# A minibinder against the PTS transporter subunit EIIB

A helical glutamate, approached by arginine, tyrosine and lysine side chains from the binder, was the most distinctive residue of the site studied here. It belongs to the PTS transporter subunit EIIB of *Pseudostreptobacillus hongkongensis*, the target of an 88-residue minibinder. All structures and binding effects below were computed, and none has been tested by experiment.

Target sequence: MAMFMSDEARALLIYEGIGKKENVDSLENCSTRIRVGVNNLDIINRNLLLEAGAKDIVIVGEDGVQIVMGNKTVPVMEELKKIMK

Starting binder: DFYEEVYRIFREEFGPDFANLPQRAADIVQRNPDRDLEEVLQQVRQLVREYFEKNPGFTQEQEQRAYEILKVFVVELRLEQLRRRQAA

In the starting model, this glutamate, Glu51, met the binder's Arg45, Tyr67 and Lys71. The binder's fourth helix also ran across a target helix bearing Glu8, Ala9, Leu12 and Leu13, and reached Met3, Met5 and Ser6 in the target's N-terminal loop. Each variant carried changes to the binder and was compared with the parent, the best design up to that point.

## The N-terminal loop and the surrounding surface

Ile69Thr, in the fourth helix, was predicted to boost binding, and the variant became the parent. Threonine lay against the target's Met3, as isoleucine had. The binder's Val6 and Val72 now reached Met3 too, and its Glu13 hydrogen-bonded to the backbone of the target's Met1. The smaller side chain may have let the loop settle closer.

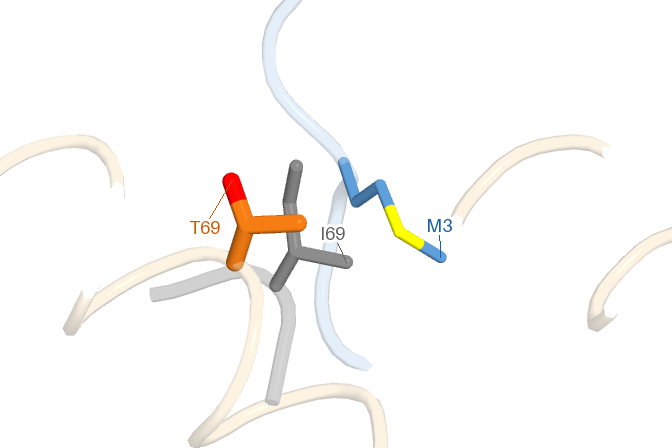
Ile69Thr beside the target's Met3, with the old side chain in gray, the new one in orange and target residues in blue. Here and below, any dashes link polar atoms that lie close in one sampled model; the text counts only contacts that most of the models share.

With Arg45Phe in the third helix and Glu76Gln in the fourth, the modelled interaction got much weaker, and the parent was kept. Arg45 had formed a salt bridge with the target's Glu51, whereas phenylalanine found no lasting partner. Gln76 only grazed the target's Ser6, to which glutamate had hydrogen-bonded. A new salt bridge from the binder's Arg78 to the target's Glu16 evidently did not compensate. Either change could have been responsible.

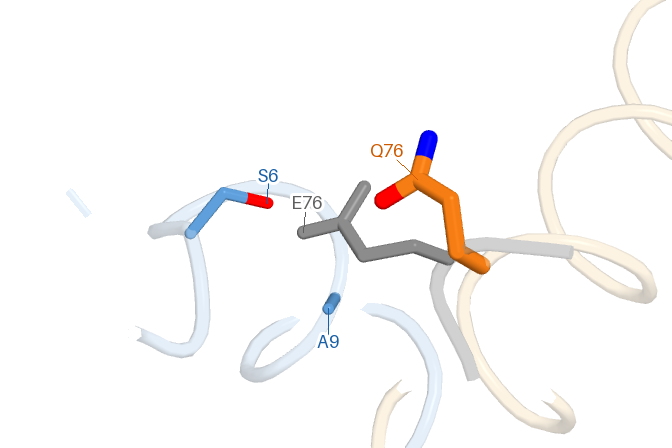
Glu76Gln with the target's Ser6 and Ala9.

Asp36Glu, in a loop, and Leu82Phe, in the fourth helix, together strengthened the modelled interaction, and both were carried forward. Glu36 remained near the like charge of the target's Glu16 but formed a salt bridge with its Lys20. Where leucine had touched only the target's Leu12, the broader phenyl ring also covered Tyr15 and Ile83. Added nonpolar contact and a new charge pair were both plausible contributors, and their effects could not be separated.

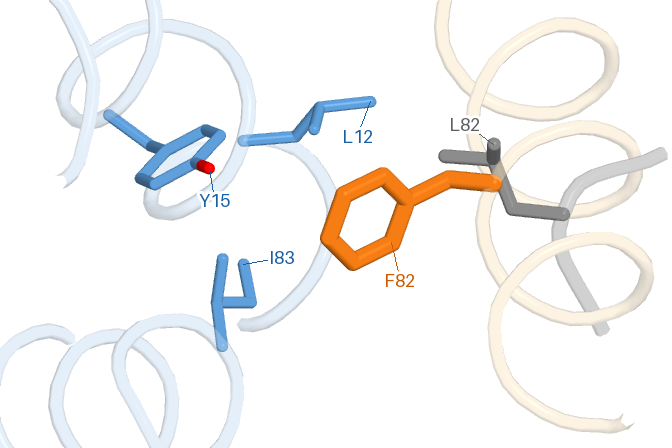
Leu82Phe with the target's Leu12, Tyr15 and Ile83.

Gln86His, near the end of the fourth helix, left predicted binding about the same and was not adopted. Glutamine had merely brushed the target's Ile83 and Lys85, and histidine made no consistent contact, suggesting that this position lay outside the working interface.

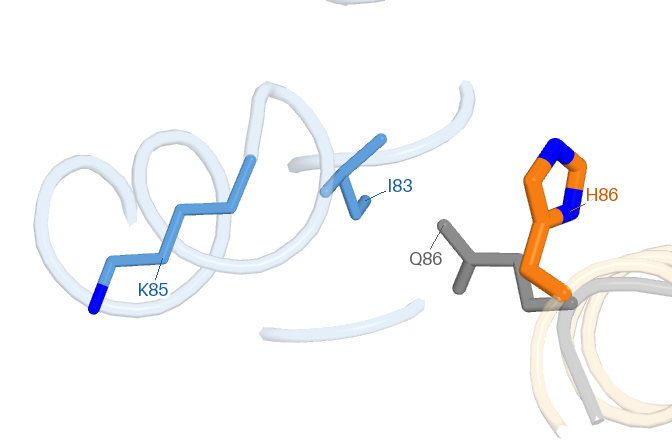
Gln86His near the target's Ile83 and Lys85.

The modelled interaction got stronger with Val72Ala, in the fourth helix, which gave a new parent. Valine had rested against the target's Met3, Phe4 and Met5, while alanine retained only Met5. The contacts alone did not explain the gain. Alanine favors helices more than valine does, and its size may also have eased crowding against the loop.

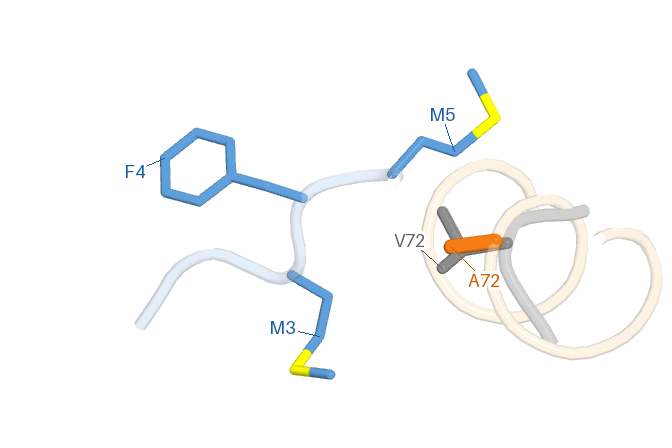
Val72Ala with the target's Met3, Phe4 and Met5.

## Glu51 and the binder's third and fourth helices

Tyr67Arg, in the fourth helix, was predicted to diminish binding sharply and was discarded. Tyrosine had both lain against the target's Glu51 and hydrogen-bonded to it. Arginine, despite its complementary charge, made no stable target contact. The binder's Leu41, which touched Glu51 in the parent, also lost that contact, and Ala72 parted from the target's Met5. A flexible cation apparently could not replace a rigid, well-placed ring.

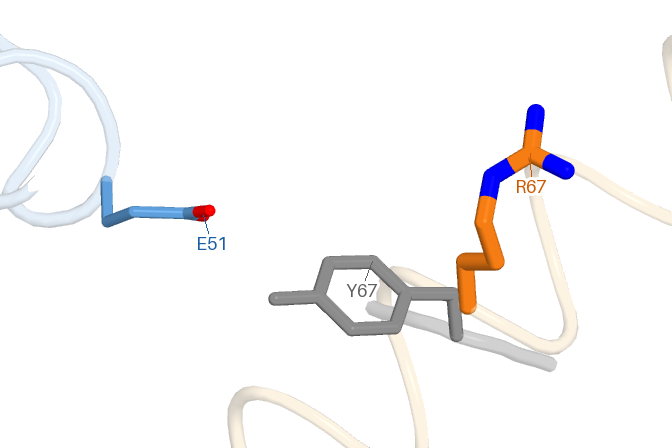
Tyr67Arg beside the target's Glu51.

Pairing Glu53Arg, in the third helix, with Tyr67Arg also gave a far weaker modelled interaction, so the parent stood. Position 53 had no persistent target contact with either side chain. Arg67 again failed to engage the target's Glu51, and the binder's Leu41 again lost it. Tyr67Arg was probably sufficient to explain the result.

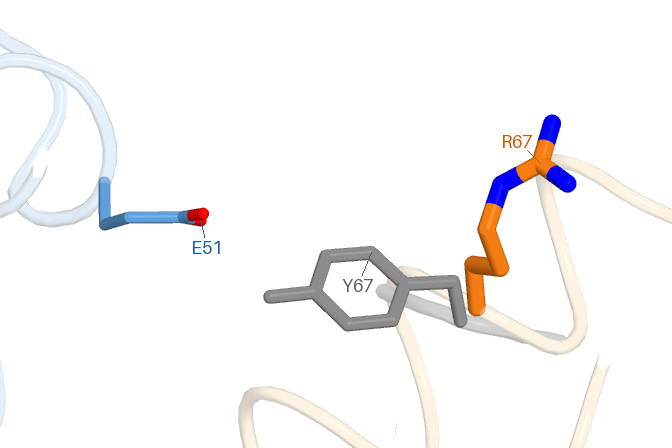
Tyr67Arg and the target's Glu51 in the variant that also carried Glu53Arg.

Predicted binding fell steeply with Leu41Met, in the third helix, and leucine was retained. Methionine still touched the target's Glu51 and additionally reached its Leu13, so the contacts offered no clear explanation. The longer, more flexible chain may have fitted this space less well than branched leucine.

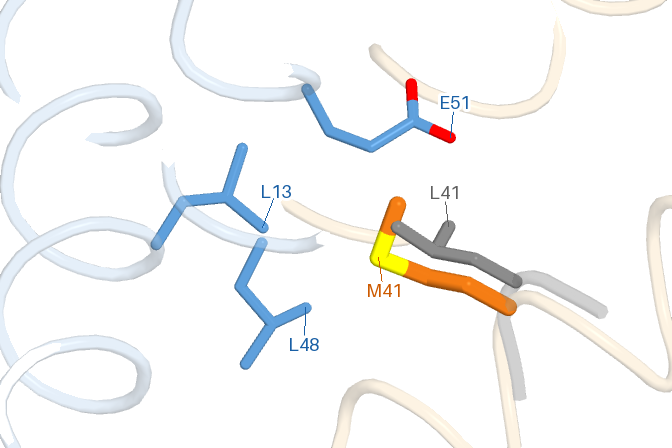
Leu41Met among the target's Leu13, Leu48 and Glu51.

Glu38Ala, also in the third helix, made little difference to the modelled interaction and was not taken forward. Alanine gave up glutamate's hydrogen bonds to the target's Asn45 and Asn47 but still met Leu48, while the backbone of the binder's Leu37 gained a hydrogen bond to the target's Glu16. The lost bonds were either worth little or offset by the new one.

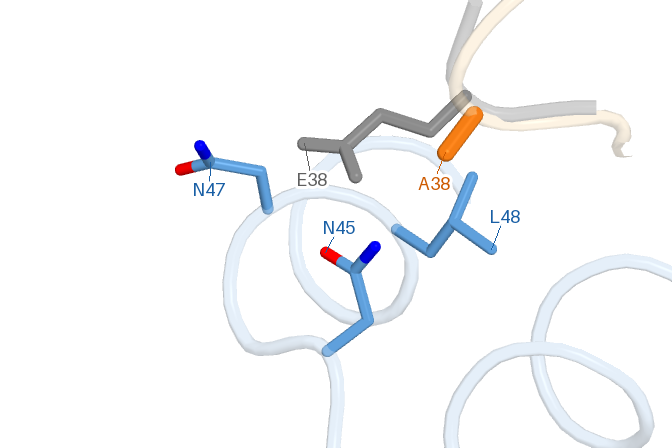
Glu38Ala with the target's Asn45, Asn47 and Leu48.

## Charged and polar positions across the interface

The combination of Glu5Arg, in the first helix, and Tyr67Arg was predicted to diminish binding greatly and was set aside. Arg5 touched the target's Met1 as well as Met3, which glutamate had already reached. Arg67, however, lacked tyrosine's hold on the target's Glu51. The binder's Leu41 lost Glu51 too, and Phe82 lost the target's Tyr15. The outcome resembled that of Tyr67Arg alone.

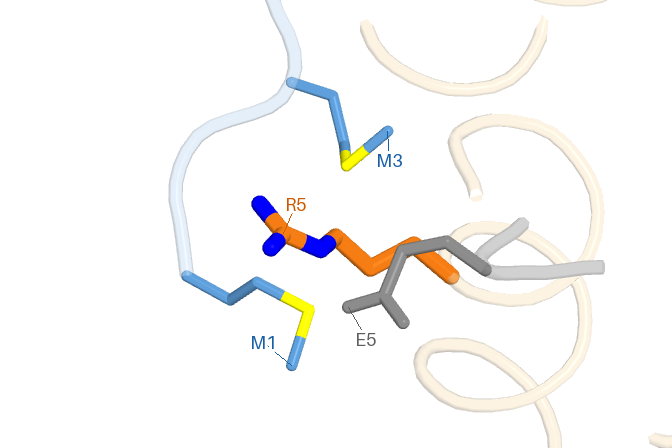
Glu5Arg with the target's Met1 and Met3 in the variant that also carried Tyr67Arg.

Glu5Arg by itself left the modelled interaction essentially unchanged, and the parent remained. Here arginine made no regular target contact, so glutamate's contact with the target's Met3 appeared dispensable. This supported attributing the preceding loss to position 67.

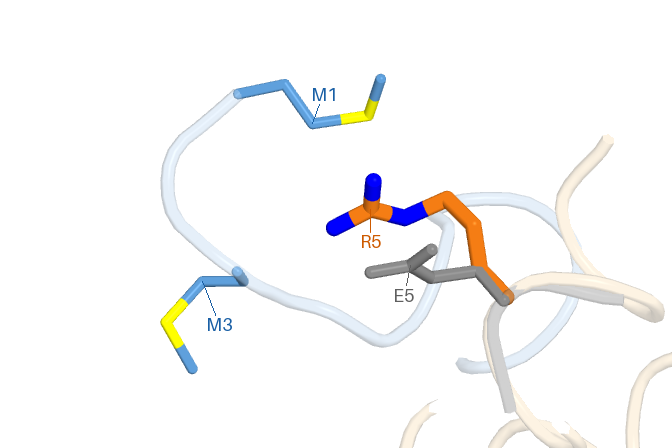
Glu5Arg as a single change, near the target's Met1 and Met3.

Arg45Thr weakened the modelled interaction severely and was rejected. Short, uncharged threonine could not reproduce the salt bridge to the target's Glu51, and the binder's Leu41 and Tyr67 lost their contacts with that residue as well. Arg45 thus seemed to help organize the whole cluster, and its removal could also have accounted for the earlier result with Arg45Phe and Glu76Gln.

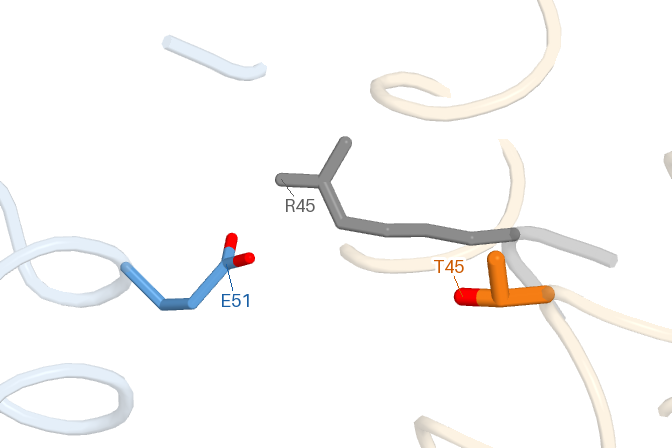
Arg45Thr beside the target's Glu51.

For Tyr67Arg with Arg83Glu, both in the fourth helix, predicted binding was far below that of the parent, which was kept. Arg67 once more had no hold on the target's Glu51. At binder position 83, a salt bridge to the target's Glu8 gave way to neighbouring negative charges. Repulsion was likely, but its cost was unclear because Tyr67Arg alone had already caused a large loss.

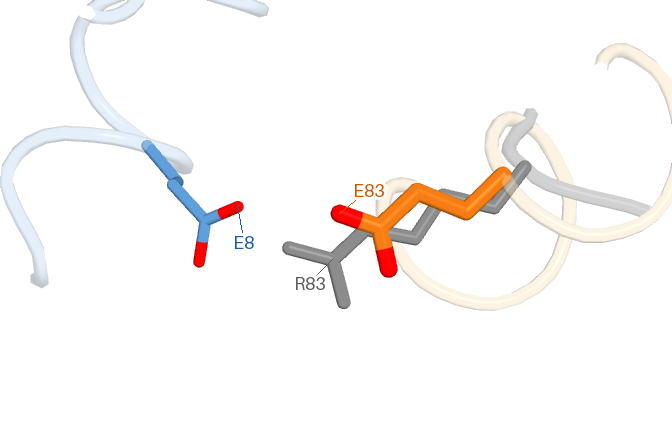
Arg83Glu facing the target's Glu8 in the variant that also carried Tyr67Arg.

Glu38Ser had no appreciable effect on predicted binding and was not retained. Like alanine, serine stayed against the target's Leu48 without bonding to Asn45 or Asn47, and the backbone hydrogen bond from the binder's Leu37 to the target's Glu16 reappeared. Position 38 therefore seemed tolerant of small side chains.

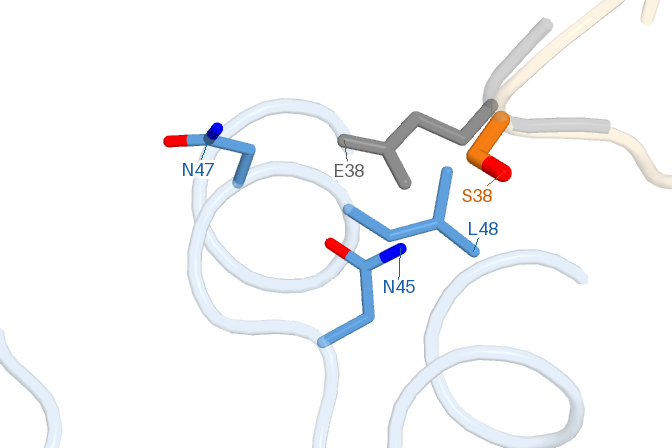
Glu38Ser with the target's Asn45, Asn47 and Leu48.

Tyr67Phe was predicted to diminish binding, though less than arginine had, and tyrosine stayed. The ring still lay against the target's Glu51, but without a hydroxyl it could not hydrogen-bond. Taken together, the substitutions at this position suggested that both ring and hydroxyl contributed.

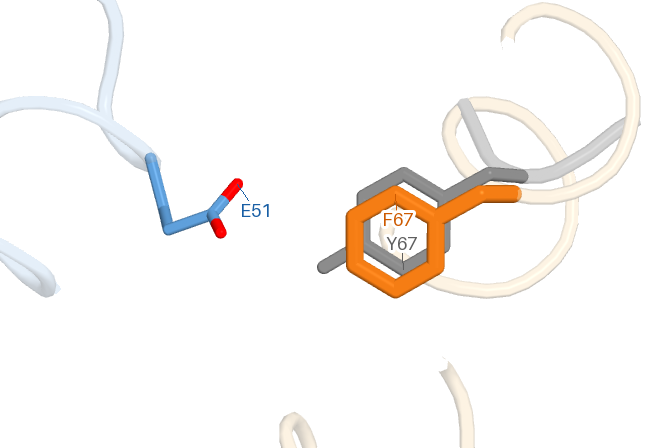
Tyr67Phe beside the target's Glu51.

With Lys71Asn, in the fourth helix, the modelled interaction got much weaker, and the parent was unchanged. Lysine had lain along the target's Met5 and Glu51, forming both a salt bridge with Glu51 and a hydrogen bond to its backbone. Asparagine managed only a hydrogen bond to that residue. The binder's Arg45 salt bridge, Tyr67 hydrogen bond and Leu41 contact with Glu51 also disappeared, despite new contacts at the target's N-terminus. Lysine's reach and charge probably supported its neighbours.

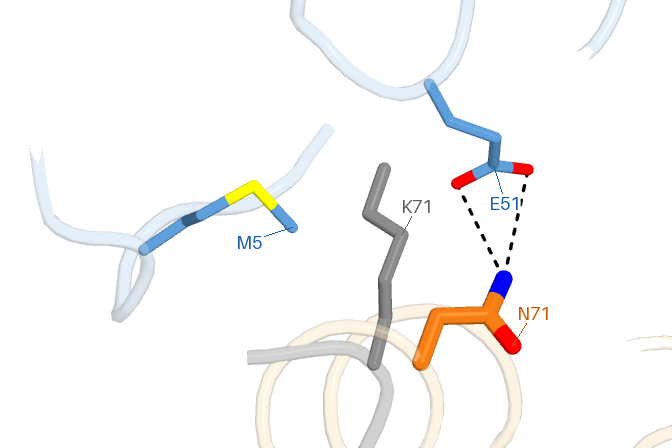
Lys71Asn with the target's Met5 and Glu51.

## The complete interface

The best design carried Asp36Glu, Ile69Thr, Val72Ala and Leu82Phe. Its interface was modelled with confidence, and its predicted binding was far stronger than that of the starting binder.

Final binder: DFYEEVYRIFREEFGPDFANLPQRAADIVQRNPDRELEEVLQQVRQLVREYFEKNPGFTQEQEQRAYETLKAFVVELRLEQFRRRQAA

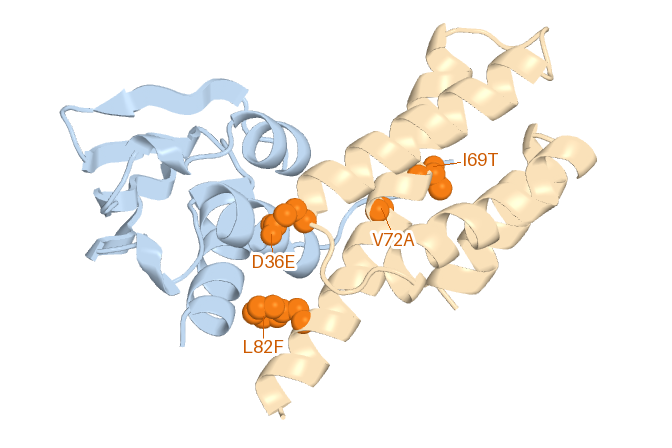
The final complex, with the target in pale blue, the binder in pale orange and the side chains that differ from the start as orange spheres.

Above all, the predictions favored an intact cluster around the target's Glu51: long, positive side chains at binder positions 45 and 71 (arginine and lysine), tyrosine with its ring and hydroxyl at 67, and leucine at 41. Short, neutral replacements at 45 or 71, arginine or phenylalanine at 67, and methionine at 41 were all disfavored.

Against the target's N-terminal methionines, the models preferred smaller side chains, threonine at binder position 69 and alanine at 72. The binder's Val75, Leu79 and Phe82 supplied nonpolar cover for the region around the target's Leu12, although Phe82 was favored only jointly with Glu36, whose salt bridge did not persist in the final model. The binder's Glu76 and Arg83 suited the target's Ser6 and Glu8, but neither was changed in isolation. Binder positions 5, 38 and 86 tolerated the substitutions tried and appeared to offer the most freedom.